# A nanobody on the helical face of an ABM domain

The surface this nanobody covers is made of helices, with aromatic and aliphatic side chains set among lysines, glutamates and an arginine. It belongs to an ABM domain-containing protein from the fungal order Sordariales. All structures and binding effects here are computed predictions, not experimental findings.

The target sequence: MTLPFLVFLYPKPEKLARAEELAQIISDYVKANEPGVLQYQWFRVADDPDGPAIAVKETYADQASLDAHKETPKFAWLVKISQEEDIFRAPLKVLPIDFITGFDRR

The starting nanobody: QVQLVESGGGLVQAGGSLRLSCAASGATSNILKITWFRQAPGKEREFVAAVDLVFDTTTYLPSVKGRFTISRDNAKNTVYLQMSSLKPEDTAVYYCGGLVVTNPRTGDFYTYWGQGTQVTVSS

The predicted pose of the binder on its target:
Amino acid sequence: MTLPFLVFLYPKPEKLARAEELAQIISDYVKANEPGVLQYQWFRVADDPDGPAIAVKETYADQASLDAHKETPKFAWLVKISQEEDIFRAPLKVLPIDFITGFDRR
Amino acid sequence: QVQLVESGGGLVQAGGSLRLSCAASGATSNILKITWFRQAPGKEREFVAAVDLVFDTTTYLPSVKGRFTISRDNAKNTVYLQMSSLKPEDTAVYYCGGLVVTNPRTGDFYTYWGQGTQVTVSS
Repeated sequence: MTLPFLVFLYPKPEKLARAEELAQIISDYVKANEPGVLQYQWFRVADDPDGPAIAVKETYADQASLDAHKETPKFAWLVKISQEEDIFRAPLKVLPIDFITGFDRR
Repeated sequence: QVQLVESGGGLVQAGGSLRLSCAASGATSNILKITWFRQAPGKEREFVAAVDLVFDTTTYLPSVKGRFTISRDNAKNTVYLQMSSLKPEDTAVYYCGGLVVTNPRTGDFYTYWGQGTQVTVSS
């Protein structure tokens, strides 16, 4: 059973460009190395009154795919470098979600 | 820019214990993960145990789980593999590998290997 998540990240305004650079690096790695990650899309939240925010839509094929993602060296590096560079102004929000309804018009 | 040196191998009777050491030097703050592998004559190299140094989590080959324990001493930059209830099939050369960030800004990695330490378990 697939595991979908919405994740919200809260970069400091002066770190937004770096946060987006990191997003590109991890996204490229996941695309190339992790076929069990079915969806991995990063969005800049427009016009957030509380400051810059990034939303990530992530869907994993199963629990093993989620576990493997969190065990990659690139994920470990991302956590470490985000702390060292003081990227975020607030803790990230990780929301497991369940599908209710909707469509994707191709 | 990281060097790893294994020690603590030797000859031991079945049911005995050994503690292997993987001492790291150089740019040790850039090490993400230490992994123990082993290789017996005529066999492929086999994963044994690993410690993730970012999340402080461990993983083990199922056949050694409960018998082997990986731990670390950050002050000495050393990772240990405590091996208990040793069996003849544990006989191998044990290697430690260090997964190291070579470019912190982009997250490039390289794995450094030690030269190995022999473990021989007699029946």

Numbering runs sequentially along each chain, with no antibody scheme. The binder's CDR1 and CDR2 loops meet the target between P73 and K80, while CDR3 touches that stretch and also reaches the target's R18. Each variant is built on the best design so far and compared with it, and its replacements carry forward only if it does better.

## The loops around the target's P73 to K80

Basically, L32V with F55Y pushes predicted binding sharply downward. In the starting binder, L32 rests against the target's P73 and W77, and F55 covers F75, A76 and V79. Valine shortens the first side chain, and tyrosine brings a hydroxyl to a nonpolar patch. Either could hurt, but the variant has no reliable docked position to inspect.

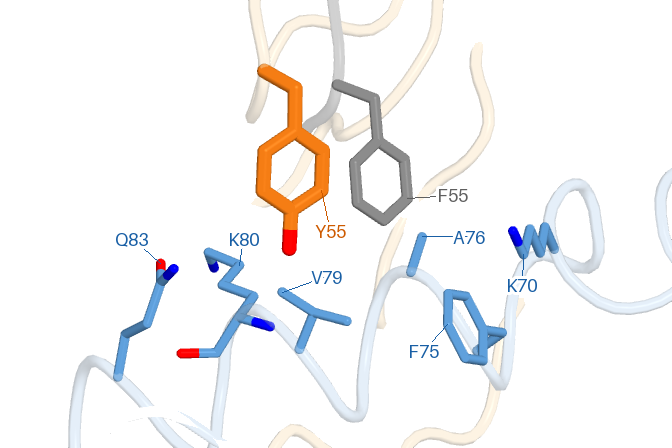
F55Y near the target's F75, A76 and V79, with the old side chain in gray, the new one in orange and target residues in blue. Each close-up shows one of several predicted models, with close polar atoms joined by dashes; some don't hold up in repeat predictions, and the text doesn't count them.

If I had to sum up the prediction for L32I with N103L in a word, it'd be worse. Isoleucine branches closer to the backbone than leucine, which may fit the target's P73 and W77 less well. The binder's N103 only grazes W77. With the new placement uncertain, neither replacement can be singled out.

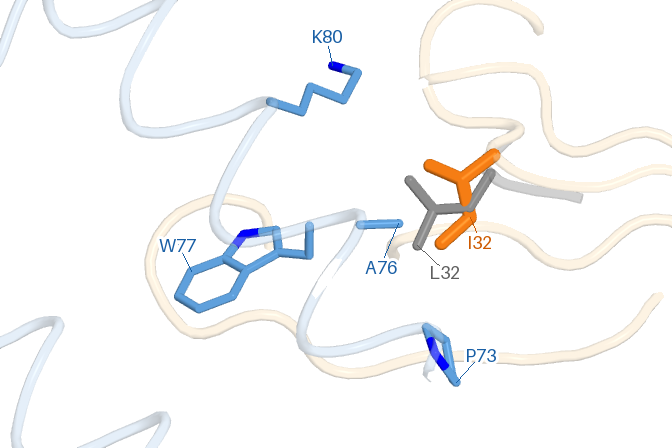
L32I beside the target's P73, A76, W77 and K80.

T106S is worth a look, because it doesn't appreciably move predicted binding. Threonine and serine both hydrogen-bond to the target's K74 through their backbone, so the methyl group that is lost seems dispensable. The best design so far keeps its threonine.

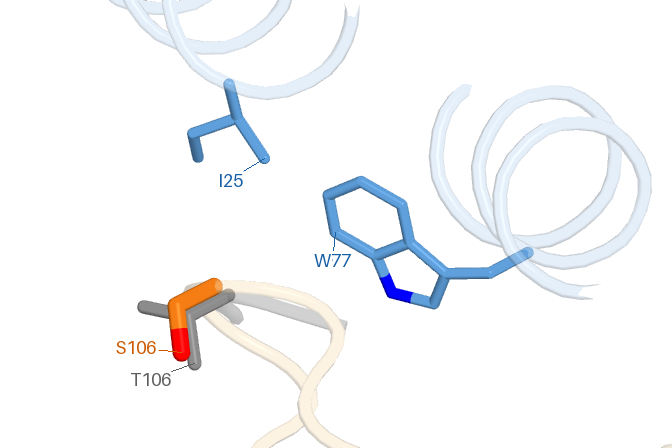
T106S with the target's I25 and W77.

When you put F55Y and F109P into the binder, predicted affinity falls steeply, and the complex can't be modelled with confidence. The binder's F109 lies against the target's P73 and K74. Proline removes that ring and constrains the backbone, while tyrosine again changes the group facing F75, A76 and V79.

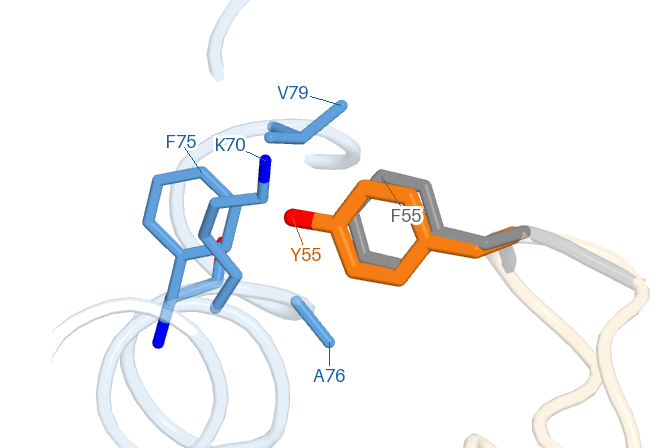
F55Y near the target's F75, A76 and V79, with the variant laid onto the earlier design's pose.

Basically, F55V with R105H drives modelled binding far down. Valine offers the target's F75, A76 and V79 much less surface than phenylalanine. The binder's R105 leans on the target's R18 and makes a backbone hydrogen bond to it, despite their like charges. Histidine should ease that repulsion, but any benefit is hidden in a variant with no dependable pose.

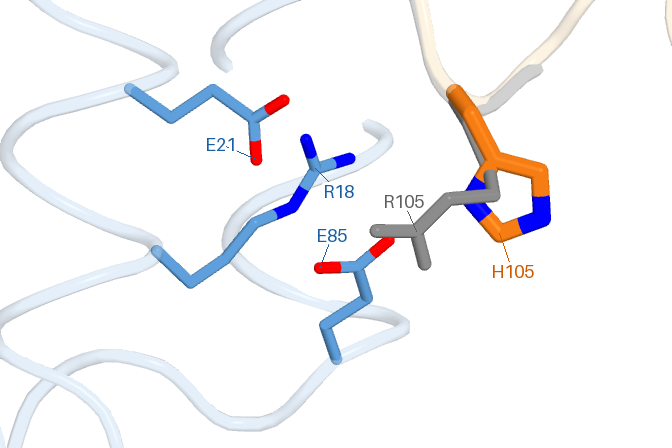
R105H near the target's R18, E21 and E85.

Summed up, the prediction for V54H with F55L is much worse. These CDR2 neighbours together cover the target's F75, A76, V79 and K80. A polar ring replaces the compact valine and a smaller aliphatic group replaces the flat phenyl, plausibly spoiling their joint fit, though the new arrangement is unresolved.

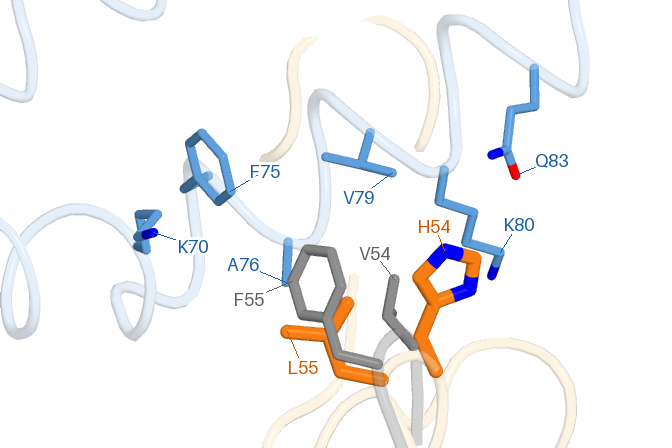
V54H and F55L facing the target's F75, A76, V79 and K80.

## Along CDR3

L99F with P104F is worth a look, because it impairs predicted binding. The binder's L99 touches the target's P73, and P104 makes a backbone hydrogen bond to W77. Two phenyl rings may be more bulk than these sites accept, but without a trustworthy pose that remains a guess.

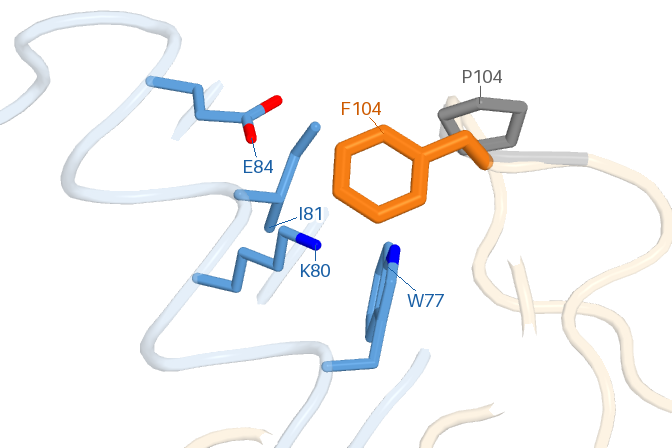
P104F near the target's W77, K80, I81 and E84.

When you put N103H into the binder, predicted affinity drops a long way and the docking becomes uncertain. The asparagine only brushes the target's W77, so contacts don't explain the loss. Perhaps the ring disturbs the shape of CDR3.

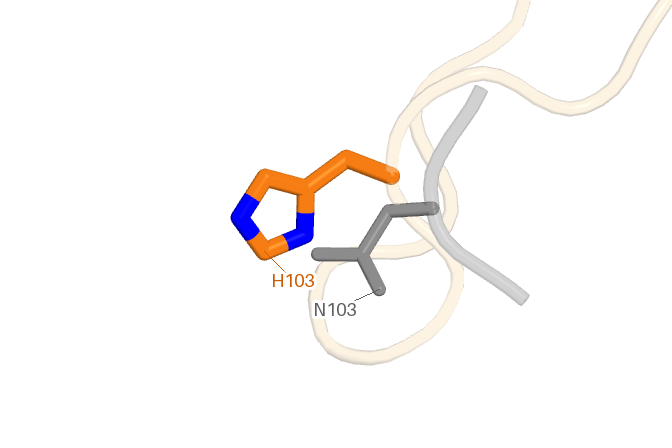
N103H, with the variant laid onto the earlier design's pose and no target residue close enough to draw.

Basically, Y110E pushes predicted binding upward. Neither tyrosine nor glutamate holds a lasting contact with the target, so the cause isn't visible at the interface. An effect on the loop's shape or overall charge is possible. This variant becomes the best design so far, and E110 carries forward.

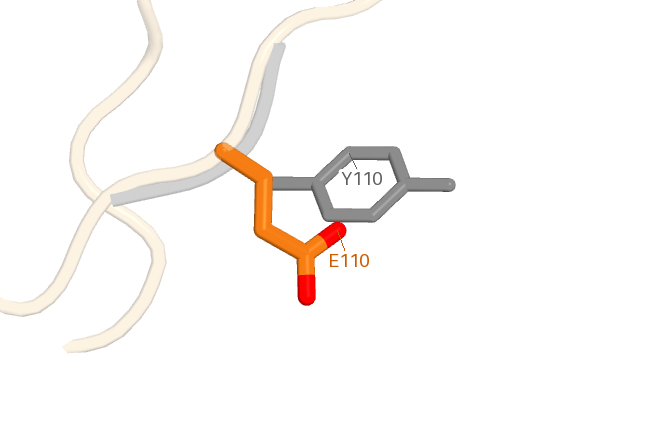
Y110E, with no target residue close enough to draw.

## The contacts with the target's W77

If I had to sum up S29R with L32G, the prediction would be far worse. The binder's S29 hydrogen-bonds to the target's K80 through its backbone, which arginine could also do, though it adds positive charge near a lysine. Glycine removes the whole side chain that meets P73 and W77. That seems the likelier problem, but no credible pose is available to check.

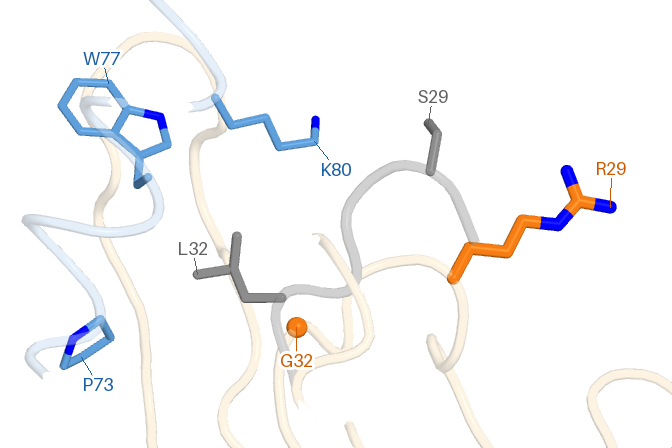
L32G and S29R near the target's P73, W77 and K80.

L32Y with D108W is worth a look, because it severely impairs modelled binding. Tyrosine puts a larger ring where leucine meets the target's P73 and W77, and tryptophan replaces an aspartate that only skims K74. The variant can't be placed reliably. Smaller, rearranged and larger side chains at position 32 have all appeared in losing pairs, which hints at a fit specific to leucine.

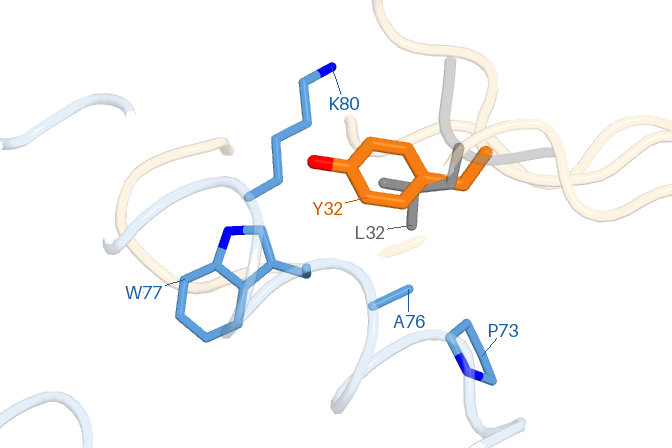
L32Y beside the target's P73, A76, W77 and K80.

When you put F55D and V101N into the binder, predicted affinity plunges, leaving no convincing complex. Both replacements turn nonpolar contacts polar: F55 faces the target's F75, A76 and V79, and V101 faces W77. Burying a charge and an amide there would probably cost them their bonds to water for little return.

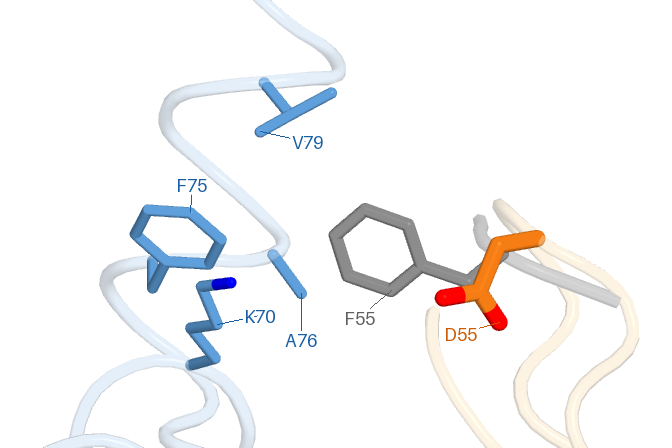
F55D near the target's F75, A76 and V79, with the variant laid onto the earlier design's pose.

## Around the target's R18 and Y29

Basically, T102V with R105P nudges nothing in the binder's favor: predicted binding goes down. Position 102 stays clear of the target with either residue. In the best design so far, R105 forms a salt bridge with the target's E21 as well as resting against R18. Proline keeps the backbone hydrogen bond to R18 but gives up both side-chain contacts, which probably outweighs the relief from like charges.

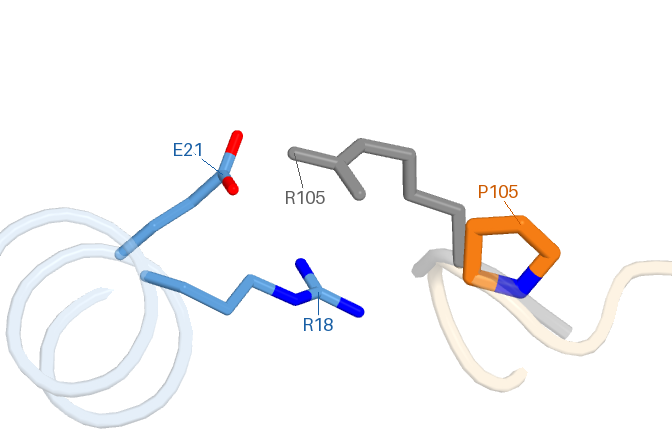
R105P with the target's R18 and E21.

My summary of the prediction for R105P with G107L is much worse. Leucine finds new nonpolar contacts with the target's I25, I26, Y29 and W77. However, the backbone hydrogen bonds from the binder's positions 106 and 107 to K74 disappear, as does the one from P104 to W77. Proline 105 loses R18 and E21 and just grazes I25. The loop appears to shift to make room for leucine, at the expense of its hydrogen bonds.

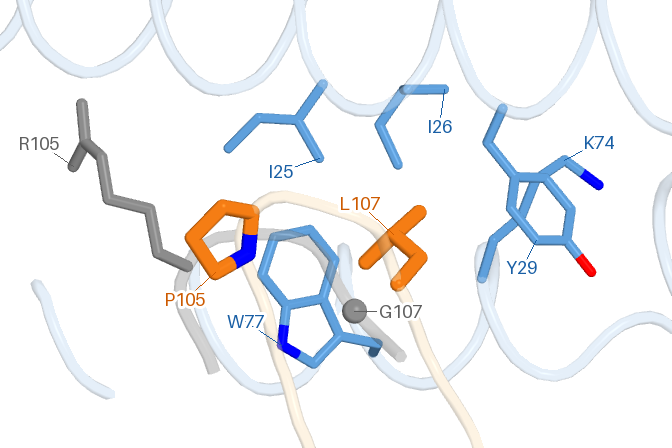
G107L and R105P near the target's I25, I26, Y29, K74 and W77, with the old binder laid onto the new pose.

V54Y with F109L is worth a look, because it greatly weakens predicted binding. Tyrosine may crowd the spot where valine meets the target's A76, V79 and K80. Leucine takes away the ring that, in the best design so far, contacts Y29 and P73. The pose is too uncertain to separate the two effects.

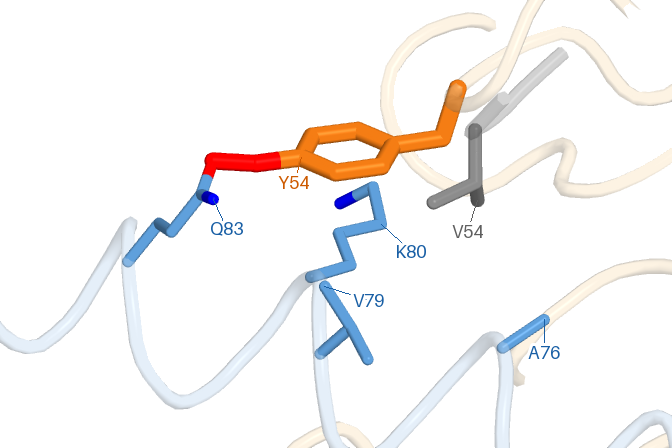
V54Y facing the target's A76, V79, K80 and Q83.

## The target's K70 to I81 stretch

When you put I34M and P104N into the binder, predicted affinity rises. Position 34 has no persistent target contact before or after. Proline 104 offered a backbone hydrogen bond to the target's W77, whereas asparagine hydrogen-bonds to W77, touches I81 and adds a backbone bond to R18. That makes P104N the likelier contributor, although it isn't tested alone. Both replacements join the best design so far.

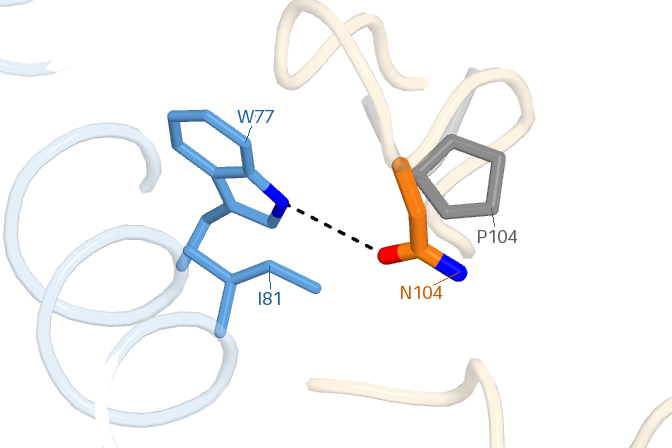
P104N beside the target's W77 and I81.

Basically, V54H with F55I sends predicted binding downward. Isoleucine still reaches the target's F75, A76 and V79, but histidine keeps only K80 and loses A76 and V79. Elsewhere, the binder's S29 loses its hydrogen bond to K80, and N104 trades its bond to W77 for one to K80. The binder's L32 gains contact with K80, and K33 bonds to the backbone of the target's E71. These gains apparently don't make up for the losses.

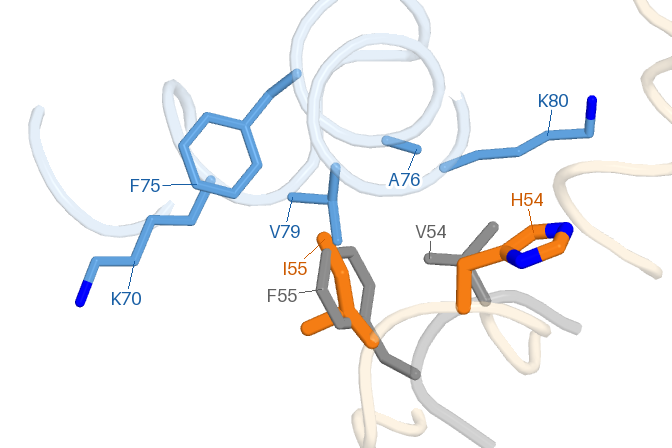
F55I and V54H against the target's F75, A76, V79 and K80.

If I had to sum up the prediction for D52S with F109W in a word, it'd be better. The binder's D52 only just reaches the target's A76, and serine has no regular contact. At position 109, phenylalanine meets P73, K74 and W77 in the preceding design, while tryptophan meets Y29, P73 and K74. The broader ring may fill this site more fully, though D52S could contribute too. The binder's V54 loses contact with A76, but the pair carries forward into the best design so far.

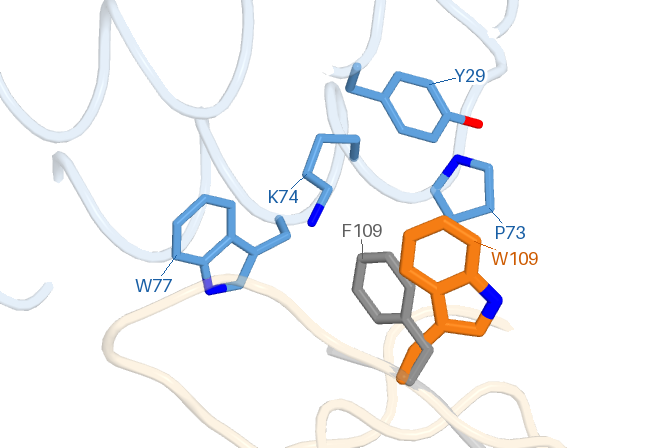
F109W among the target's Y29, P73, K74 and W77.

S29K with N103D is worth a look, because it leaves predicted binding about where it was. Lysine keeps the backbone hydrogen bond to the target's K80, and aspartate brushes W77 as lightly as asparagine does. Aspartate's similar shape may explain why it is tolerated where histidine was not. Neither replacement is kept.

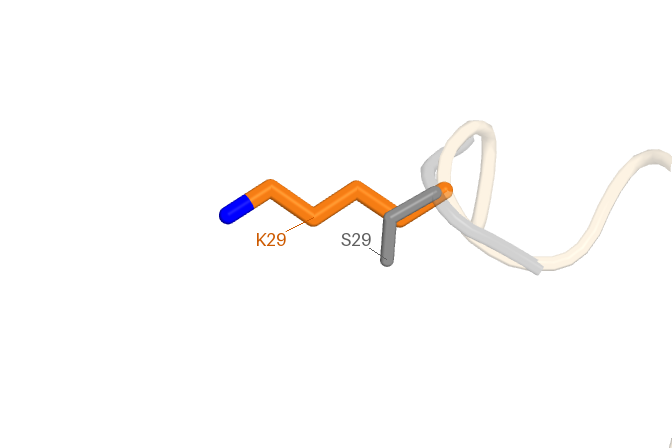
S29K, with no target residue close enough to draw.

## The whole interface

The best design overall carries I34M, D52S, P104N, F109W and Y110E. It is predicted to bind far better than the starting nanobody, and its interface is modelled with confidence.

The final sequence: QVQLVESGGGLVQAGGSLRLSCAASGATSNILKMTWFRQAPGKEREFVAAVSLVFDTTTYLPSVKGRFTISRDNAKNTVYLQMSSLKPEDTAVYYCGGLVVTNNRTGDWETYWGQGTQVTVSS

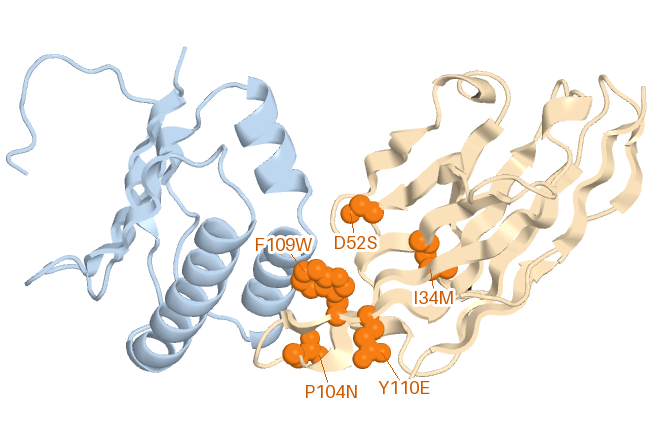
The final complex, with the target in pale blue, the binder in pale orange and side chains that differ from the start as orange spheres.

The predictions favor a binder that covers the target's P73 to K80 stretch with well-fitted nonpolar side chains. That means L32 against P73, A76 and W77, V54 against V79 and K80, and F55 against F75, A76 and V79, supported by L99 on P73 and V101 on W77. Every variant that changes one of these binder positions fares worse, though always with a second replacement present. At binder position 109, the models favor a large aromatic, with tryptophan spanning the target's Y29, P73 and K74.

They also favor preserving the binder's backbone hydrogen bonds: position 29 to the target's K80, positions 104 and 105 to R18, and positions 106 and 107 to K74. Side chains have some latitude at 29 and 106, while 107 looks best left as glycine. Asparagine suits 104, next to the target's I81, and arginine suits 105, where it pairs with E21. Glutamate at 110 helps for reasons the contacts don't reveal.

What the predictions discourage is polar or bulky replacements in the nonpolar patch around the target's A76 and V79, histidine at binder position 103, and extra hydrophobic contact gained at the cost of CDR3's backbone hydrogen bonds.